# Substitutions in a minibinder against prefoldin subunit beta

The target was prefoldin subunit beta from Nitrososphaerota, part of a chaperone that captures unfolded proteins.

Target sequence: MSNQDVPPWLREQLERYEQLQQNLQSVLVQKQQIDLEIIEIGKALAELEKSTDDAKVYKSAGTVMVSSNKADVVKDLTESKDLSNTKLTVLGKQEERLKENIKEVQAKLDESMKRGAAGTNPQ

Starting minibinder, 67 residues: ESEAARFAKYHALLIAAKTLRMGPKQAERVAKRAYRKQKKQGKLGDVTLKEYRKLFRKGRKMLKAMA

In silico complex, binder last:
């Protein structure tokens, strides 16, 4: 913050609060993107389950479609889904840590606001 | 207290700190813009602009008393 009138200890807590909130938003956006990827993989696997084992399967490679086969595509999609679930687990742990840190800063901010509003009243 | 109400309280205090040196008109414009941004992101739930501005003004008063 550019304002020097705010007590340094309070300024530090507000800046940490802002940083933690920005980090949490970033993690939540990443989790949403991965959730959408898993949904799309599930749709693809469901359609492949309806096809015959010798069906021609095409996959997008940038601006072109390339030929493949059902077995290879199912294997690749399943591995991608497993990797995506692992990413969700890691992000979930990050989310938990960020939420805990946010609670700690909120508690410090609440204490500061009580002192500012009531003074240093022992009651 | 809902998660949105808690967020509004701390975010309004943050904006109050950032606007402490501004005149009242500019400070209120910044607070309104901050409210709209957070509302669009879904962080404010049912918190109204009127409620947010009340928290913001309370925060500025408290911070000025601390300076």
């Amino acid at each position: 913050m550019s304002n020097q009138d705010v007590p340094p200890w309070l300024r530090e807590q507000l800046e940490r609060y802002e940083q933690l909130q920005q980090n949490l938003q970033s993690v939540l956006v990443q989790k949403q993107q991965i959730d959408l990827e898993i949904i799309e993989i599930g749709k693809a696997l469901a359609e492949l389950e309806k096809s015959t084992d010798d069906a021609k399967v095409y996959k997008s490679a940038g601006t072109v479609m390339v030929s493949s086969n059902k077995a290879d595509v199912v294997k690749d999609l399943t591995e991608s889904k497993d990797l995506s679930n692992t990413k969700l687990t890691v992000l979930g742990k990050q989310e938990e840590r960020l939420k805990e840190n946010i609670k700690e800063v909120q508690a410090k901010l609440d204490e500061s606001m009580k002192r500012g509003a009531a003074g240093t009243n022992p009651q | 207290e809902s998660e949105a109400a808690r967020f509004a309280k701390y975010h309004a205090l943050l904006i109050a700190a950032k606007t402490l040196r501004m005149g009242p008109k500019q400070a209120e414009r910044v607070a309104k813009r901050a409210y709209r941004k957070q509302k669009k992101q879904g962080k404010l739930g049912d918190v109204t602009l009127k409620e947010y501005r009340k928290l913001f003004r309370k925060g500025r008063k408290m911070l000025k008393a601390m300076a």

The site lay along the target's N-terminal and C-terminal helical stretches. Target Leu10, Leu14, Tyr17, Leu109 and Met113 offered a largely hydrophobic surface, accompanied by the polar Glu18, Gln21, Gln25, Gln106 and Asp110 and by an N-terminal loop.

The starting binder met this site mainly with helix 1, through Phe7, Lys9, Tyr10, Leu13, Leu14 and Lys18. Its helix 3 added Met62 and Met66, and a loop supplied Lys43. All structures and effects on binding were computed with a model, and none was measured. Each variant was built on the running best, initially the starting design, and compared with it.

## E1D+Y10V

E1D+Y10V left predicted affinity about unchanged and was not kept. Binder Tyr10 had packed against target Tyr17, Gln106, Leu109, Asp110 and Met113, with a hydrogen bond to Asp110. Valine gave up the Asp110 and Met113 contacts, while binder Phe7 gained packing on target Tyr17, perhaps compensating. Binder residue 1 made no lasting contact in either form.

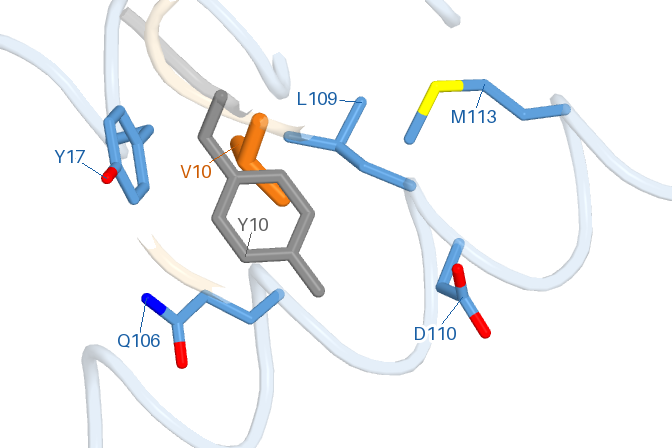
Y10V with target Tyr17, Gln106, Leu109, Asp110 and Met113, the old side chain in gray, the new in orange and the target's residues in blue. These views use one predicted model apiece and draw its polar contacts as dashes; the text counts only contacts that most of the models share.

## R21A+L63A

The outcome of R21A+L63A was a predicted loss of binding. Binder Arg21, in a loop, had only brushed target Gln4 and Asp5, and Leu63 on helix 3 had grazed target Leu10. The alanines kept neither interaction, and binder Met66 came off target Trp9. Even lightly engaged side chains may have helped to seat this edge.

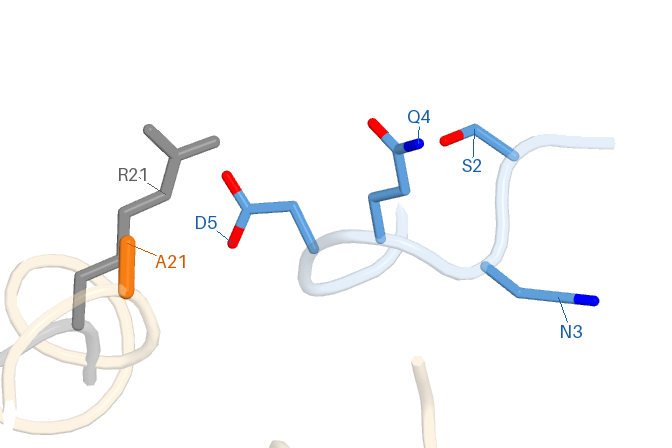
R21A beside target Ser2, Asn3, Gln4 and Asp5.

## Y10E+A17G

With Y10E+A17G, the complex was predicted to form far less readily. No reliable pose emerged, so any explanation was an inference. Glutamate would have put a negative charge where binder Tyr10 had bonded to target Asp110, and glycine at binder position 17 could have loosened helix 1.

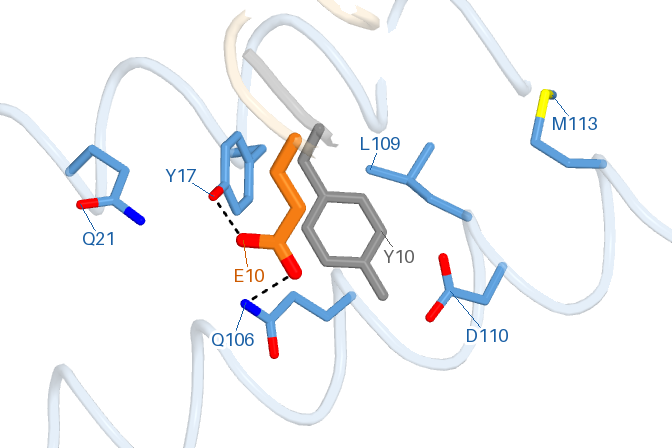
Y10E among target Tyr17, Gln106, Asp110 and Met113.

## L13Y+R21F

L13Y+R21F sharply lowered predicted affinity, and the binder could not be placed with confidence. Binder Leu13 had rested against target Leu14 and Met113, where a larger ring with a hydroxyl may not have fitted. Phenylalanine at binder position 21 also seemed a poor partner for the polar target Gln4 and Asp5.

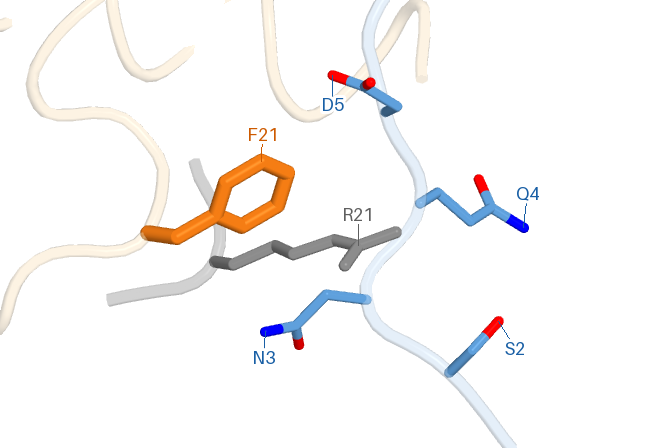
R21F near target Asn3, Gln4 and Asp5.

## Y10N+L13W

The result of Y10N+L13W was a large loss of modelled binding, with no dependable picture of the complex. Binder Tyr10 and Leu13 had both covered target Met113. A short amide at one position and a bulky indole at the next turn plausibly spoiled that shared surface.

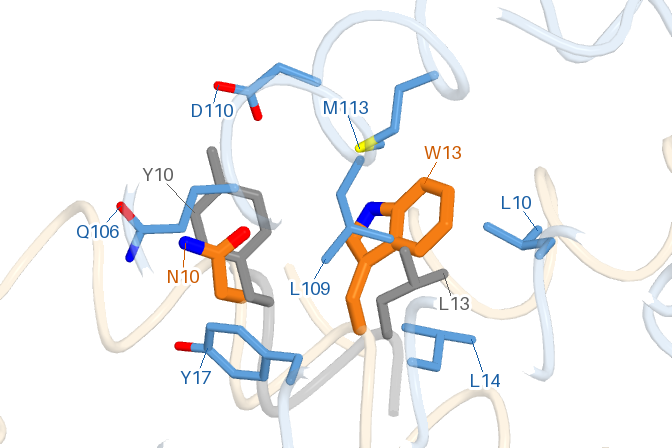
Y10N and L13W with target Leu14, Tyr17, Asp110 and Met113.

## L13Y+L14N

After L13Y+L14N, the complex was expected to form much less readily, and its geometry was uncertain. Both binder leucines had packed against target Leu14, so enlarging one and making the other polar probably disrupted this hydrophobic patch. Every aromatic tried at binder position 13 accompanied a large drop, although always with a second substitution.

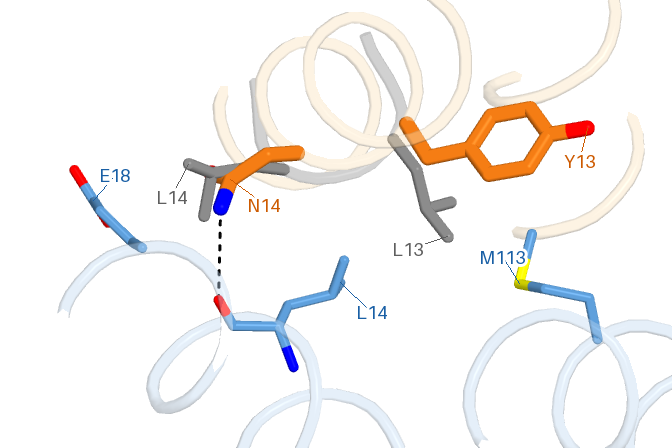
L13Y and L14N facing target Leu14, Glu18 and Met113.

## R6K+L63R

R6K+L63R greatly reduced computed affinity and left no convincing pose. Binder Arg6 had only skimmed target Gln106, as binder Leu63 had target Leu10, so the old contacts did not explain so large a drop. R6K conserved charge, which made a new charge near the target's nonpolar Leu10 the likelier cause.

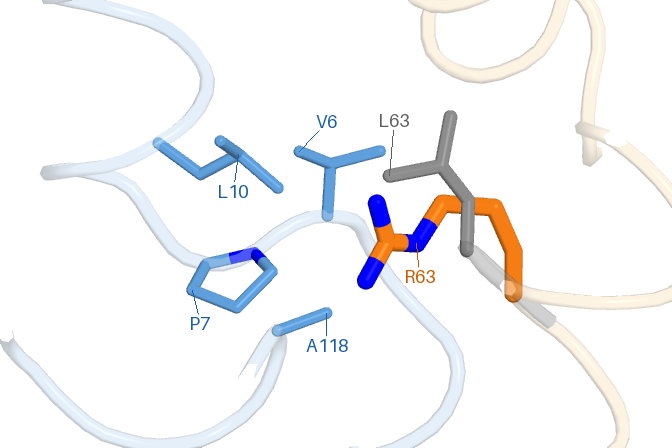
L63R near target Val6, Pro7, Leu10 and Ala118.

## K18H+M66Y

The outcome of K18H+M66Y was weaker predicted binding. Binder Lys18 had formed a salt bridge with target Glu18, which the shorter, mostly neutral histidine hardly reached. Binder Tyr66 kept methionine's packing on target Pro7 and Trp9, lost target Leu10, and hydrogen-bonded to the backbone of target Gly116. That new bond apparently did not cover the losses.

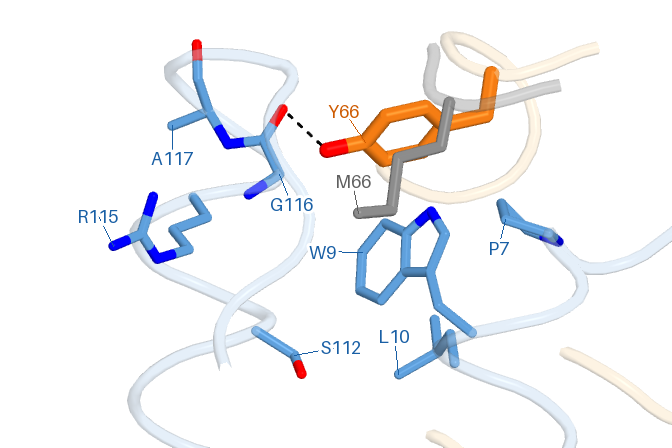
M66Y with target Pro7, Trp9, Leu10 and Gly116.

## Y10Q+A17Y

With Y10Q+A17Y, the complex was predicted to form about as readily as before, so the starting design stayed. Binder Gln10 retained the hydrogen bond to target Asp110 and packing on target Tyr17, Gln106 and Leu109, but lost Met113. Where alanine had made only glancing contact, binder Tyr17 packed against target Asn3, Val6, Arg11 and Leu14 and hydrogen-bonded to Glu15. The broader footprint brought no net benefit.

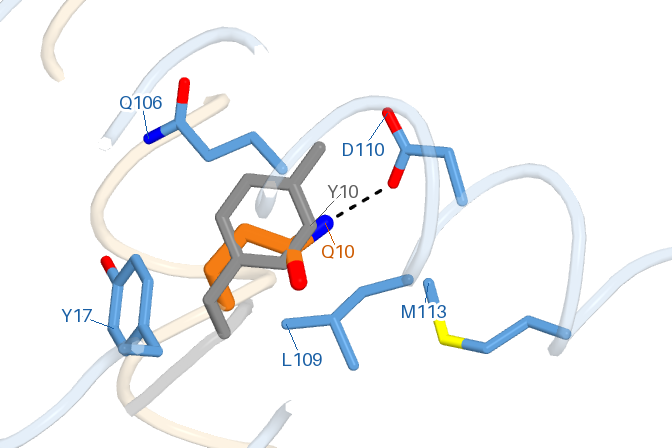
Y10Q among target Tyr17, Gln106, Leu109 and Asp110.

## K18E+A67S

K18E+A67S lowered predicted affinity. Reversing the charge at binder position 18 removed the salt bridge and left a glutamate out of contact, presumably repelled by target Glu18. Binder Met66 also lost target Leu10. The binder's terminal residue merely brushed target Asp5 in either form, pointing to the charge reversal as the more probable cause.

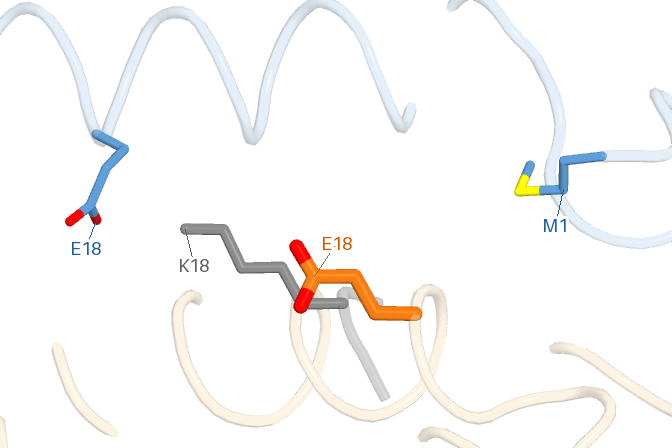
K18E with target Met1 and Glu18.

## K9Y+L14K

The result of K9Y+L14K was a loss of computed binding. Binder Lys9 had made a salt bridge with target Asp110 and packed on Met113, whereas tyrosine scarcely touched either. Binder Lys14 still lay against target Glu18 but no longer against target Leu14. Either the lost ion pair or the lost hydrophobic contact could have been responsible.

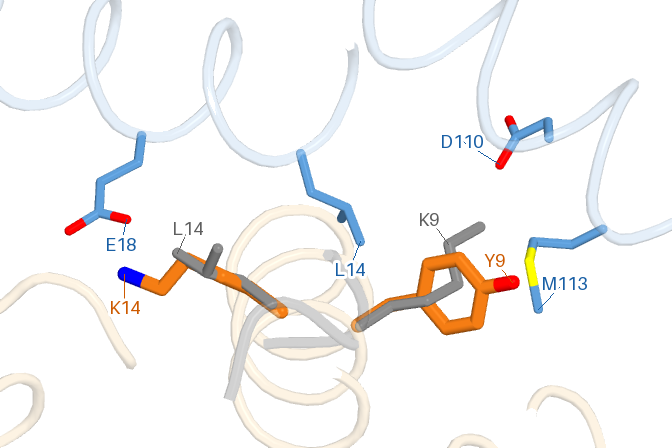
L14K and K9Y with target Leu14, Glu18, Asp110 and Met113.

## Y10L+M66Y

After Y10L+M66Y, the complex was expected to form far less readily, and no trustworthy pose was found. Leucine could not have supplied binder Tyr10's hydrogen bond to target Asp110, but valine had lacked it too and been tolerated. Leucine's shape, a rigid ring at binder position 66 near target Pro7 and Trp9, or their combination may have mattered more.

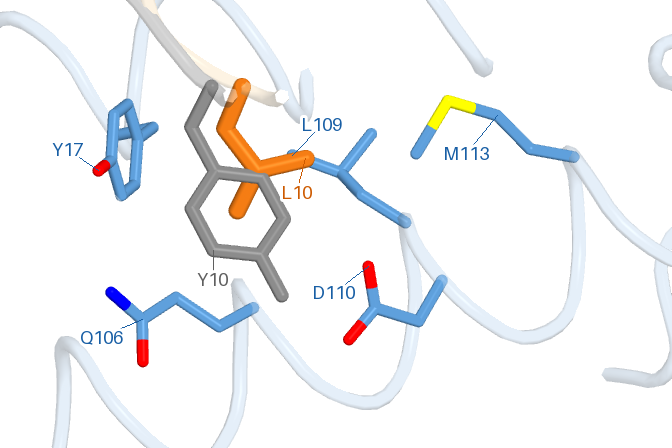
Y10L beside target Tyr17, Leu109, Asp110 and Met113.

## F7R+K18H

F7R+K18H reduced modelled affinity. Binder Arg7 preserved phenylalanine's packing on target Gln21 and formed a salt bridge with target Glu18, while binder His18 lost contact. Bridging the same glutamate from elsewhere on helix 1 apparently did not replace the original arrangement.

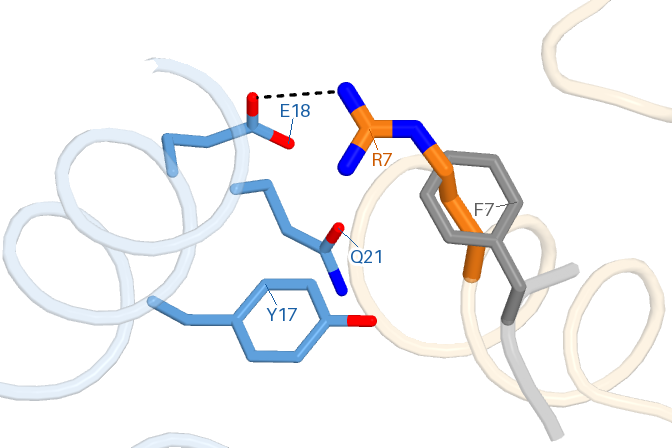
F7R near target Tyr17, Glu18 and Gln21.

## Y10T+Y52F

The outcome of Y10T+Y52F was a gain in predicted binding, and this variant became the running best. Binder Thr10 kept only target Tyr17 and Gln106 among tyrosine's partners. Meanwhile binder Leu14 reached target Tyr17 and binder Met66 reached target Met113, although binder Arg6 came near the like charge of target Lys103.

A smaller side chain may have let the helices settle differently. Binder position 52, on helix 3, had no stable target contact before or after, but it could have acted through the fold, so neither substitution could take sole credit.

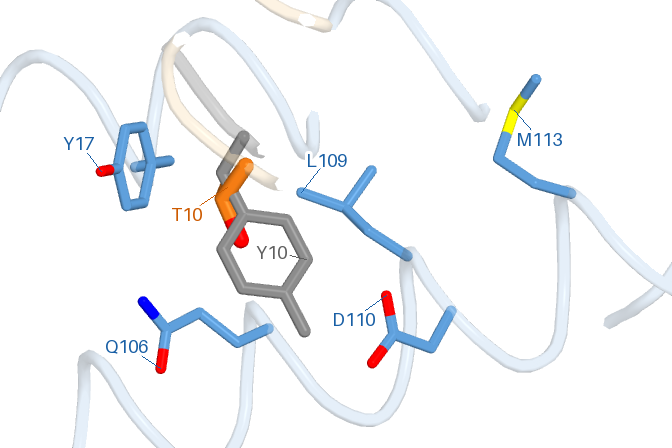
Y10T with target Tyr17, Gln106, Asp110 and Met113.

## F7D+H11D

With F7D+H11D added, the complex was predicted to form more readily, and both substitutions were carried forward in the new running best. Binder Asp7 traded phenylalanine's packing on target Gln21 for a hydrogen bond to target Gln106. Binder Asp11 packed against and hydrogen-bonded to target Tyr17, which histidine had only grazed.

Binder Thr10 also gained a hydrogen bond to target Gln106, while binder Lys43 lost its bond to target Gln21. Short carboxylates are good acceptors for an amide and a phenolic hydroxyl, and this polar network probably outweighed the lost contacts.

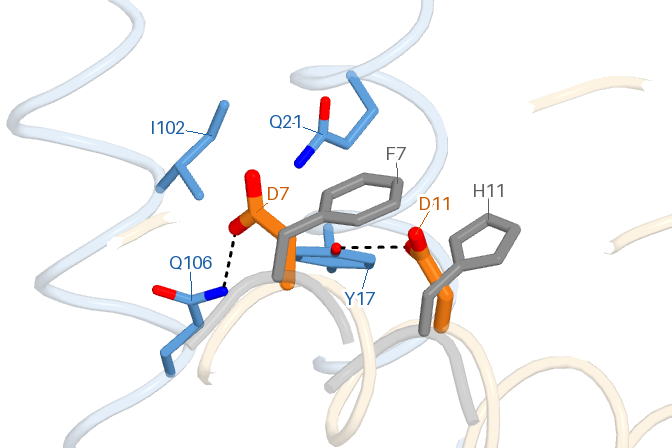
F7D and H11D with target Tyr17, Gln21, Ile102 and Gln106.

## K18R+Q41K

K18R+Q41K kept predicted affinity about level, and the running best stood. Binder Arg18 maintained the salt bridge to target Glu18, suggesting that either long cation served. Binder position 41, on helix 2, remained at the fringe of target Gln25.

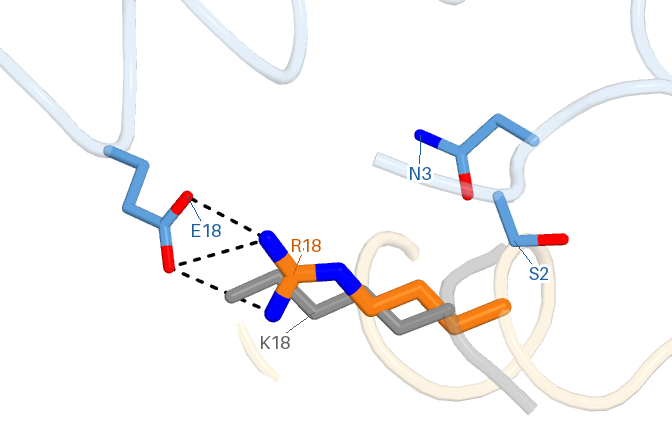
K18R beside target Ser2, Asn3 and Glu18.

## R6K+L14R

The result of R6K+L14R was a loss of predicted binding. Binder Lys6 escaped arginine's like-charge contact with target Lys103 and made a backbone hydrogen bond with target Gln106. Binder Arg14 gained a salt bridge to target Glu18 but surrendered the packing on target Leu14. As with lysine there, the hydrophobic contact seemed worth more than the added charge.

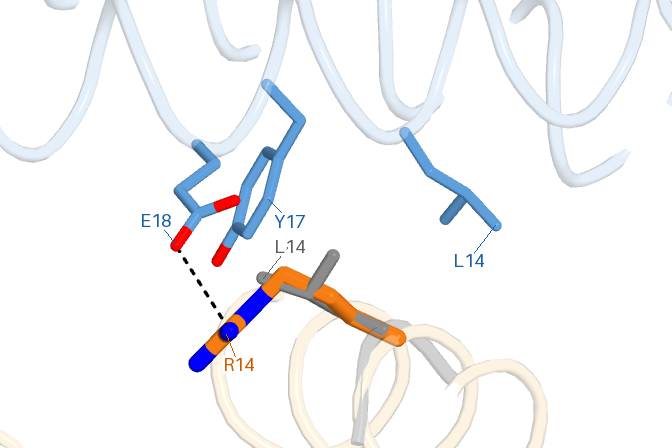
L14R facing target Leu14, Tyr17 and Glu18.

## Q41T+L63I

After Q41T+L63I, the complex was expected to form about as readily, and the variant was not kept. Binder Thr41 lost the faint contact with target Gln25, and binder Ile63 packed on target Leu10 where leucine had met target Val6. Binder Lys43 gained hydrogen bonds to target Tyr17 and Gln21, without evident net benefit.

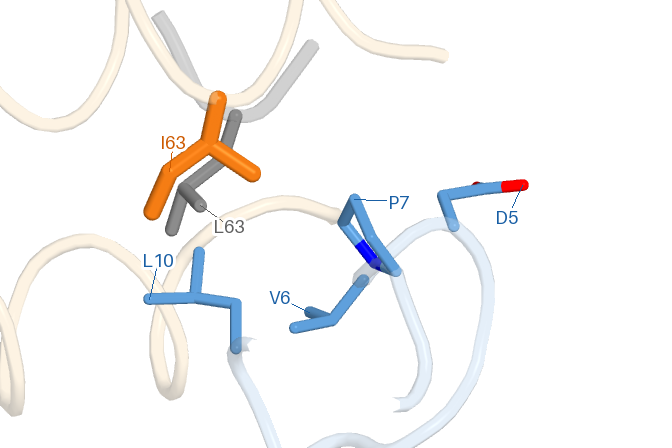
L63I near target Asp5, Val6, Pro7 and Leu10.

## The design with F7D+Y10T+H11D+Y52F

The overall best carried F7D+Y10T+H11D+Y52F. It was predicted to bind far better than the start, with a confidently modelled interface.

Final sequence: ESEAARDAKTDALLIAAKTLRMGPKQAERVAKRAYRKQKKQGKLGDVTLKEFRKLFRKGRKMLKAMA

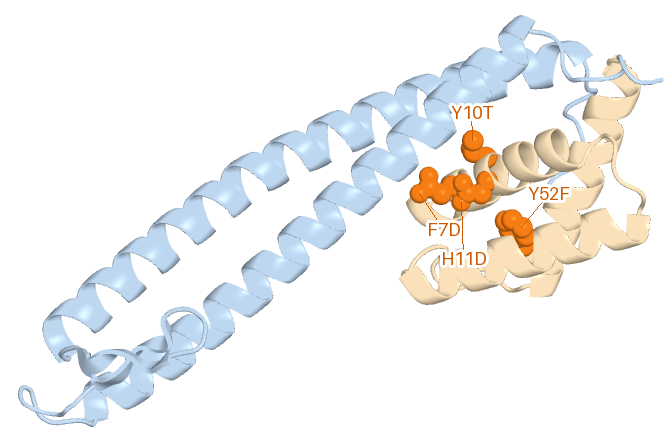
The whole final complex, with the target in pale blue, the binder in pale orange and the side chains that differ from the start as orange spheres.

## What the target wanted from a binder

Because substitutions came in pairs, preferences at single positions remained inferences. The predictions favored an interface carried by binder helix 1, with short polar side chains at Asp7, Thr10 and Asp11 hydrogen-bonding to target Gln106 and Tyr17. Further along, they favored leucines at binder positions 13 and 14 over target Leu14 and Met113, then lysine or arginine at 18 to pair with target Glu18.

On helix 3 they favored nonpolar, nonaromatic side chains, with binder Met62 and Met66 against target Met113 and leucine or isoleucine at 63. Binder Leu20 and Arg21 completed the final interface, respectively packing on and forming a salt bridge with target Asp5.

The predictions disfavored binders with aromatics at 13, polar or charged residues at 14, histidine or glutamate at 18, alanine or arginine at 63, or tyrosine at 66. Position 10 tolerated valine and glutamine, whereas glutamate, asparagine and leucine appeared only in much poorer variants. Overall, they favored adding compact hydrogen bonds around target Tyr17 and Gln106 while preserving the leucine patch and the salt bridge beside it.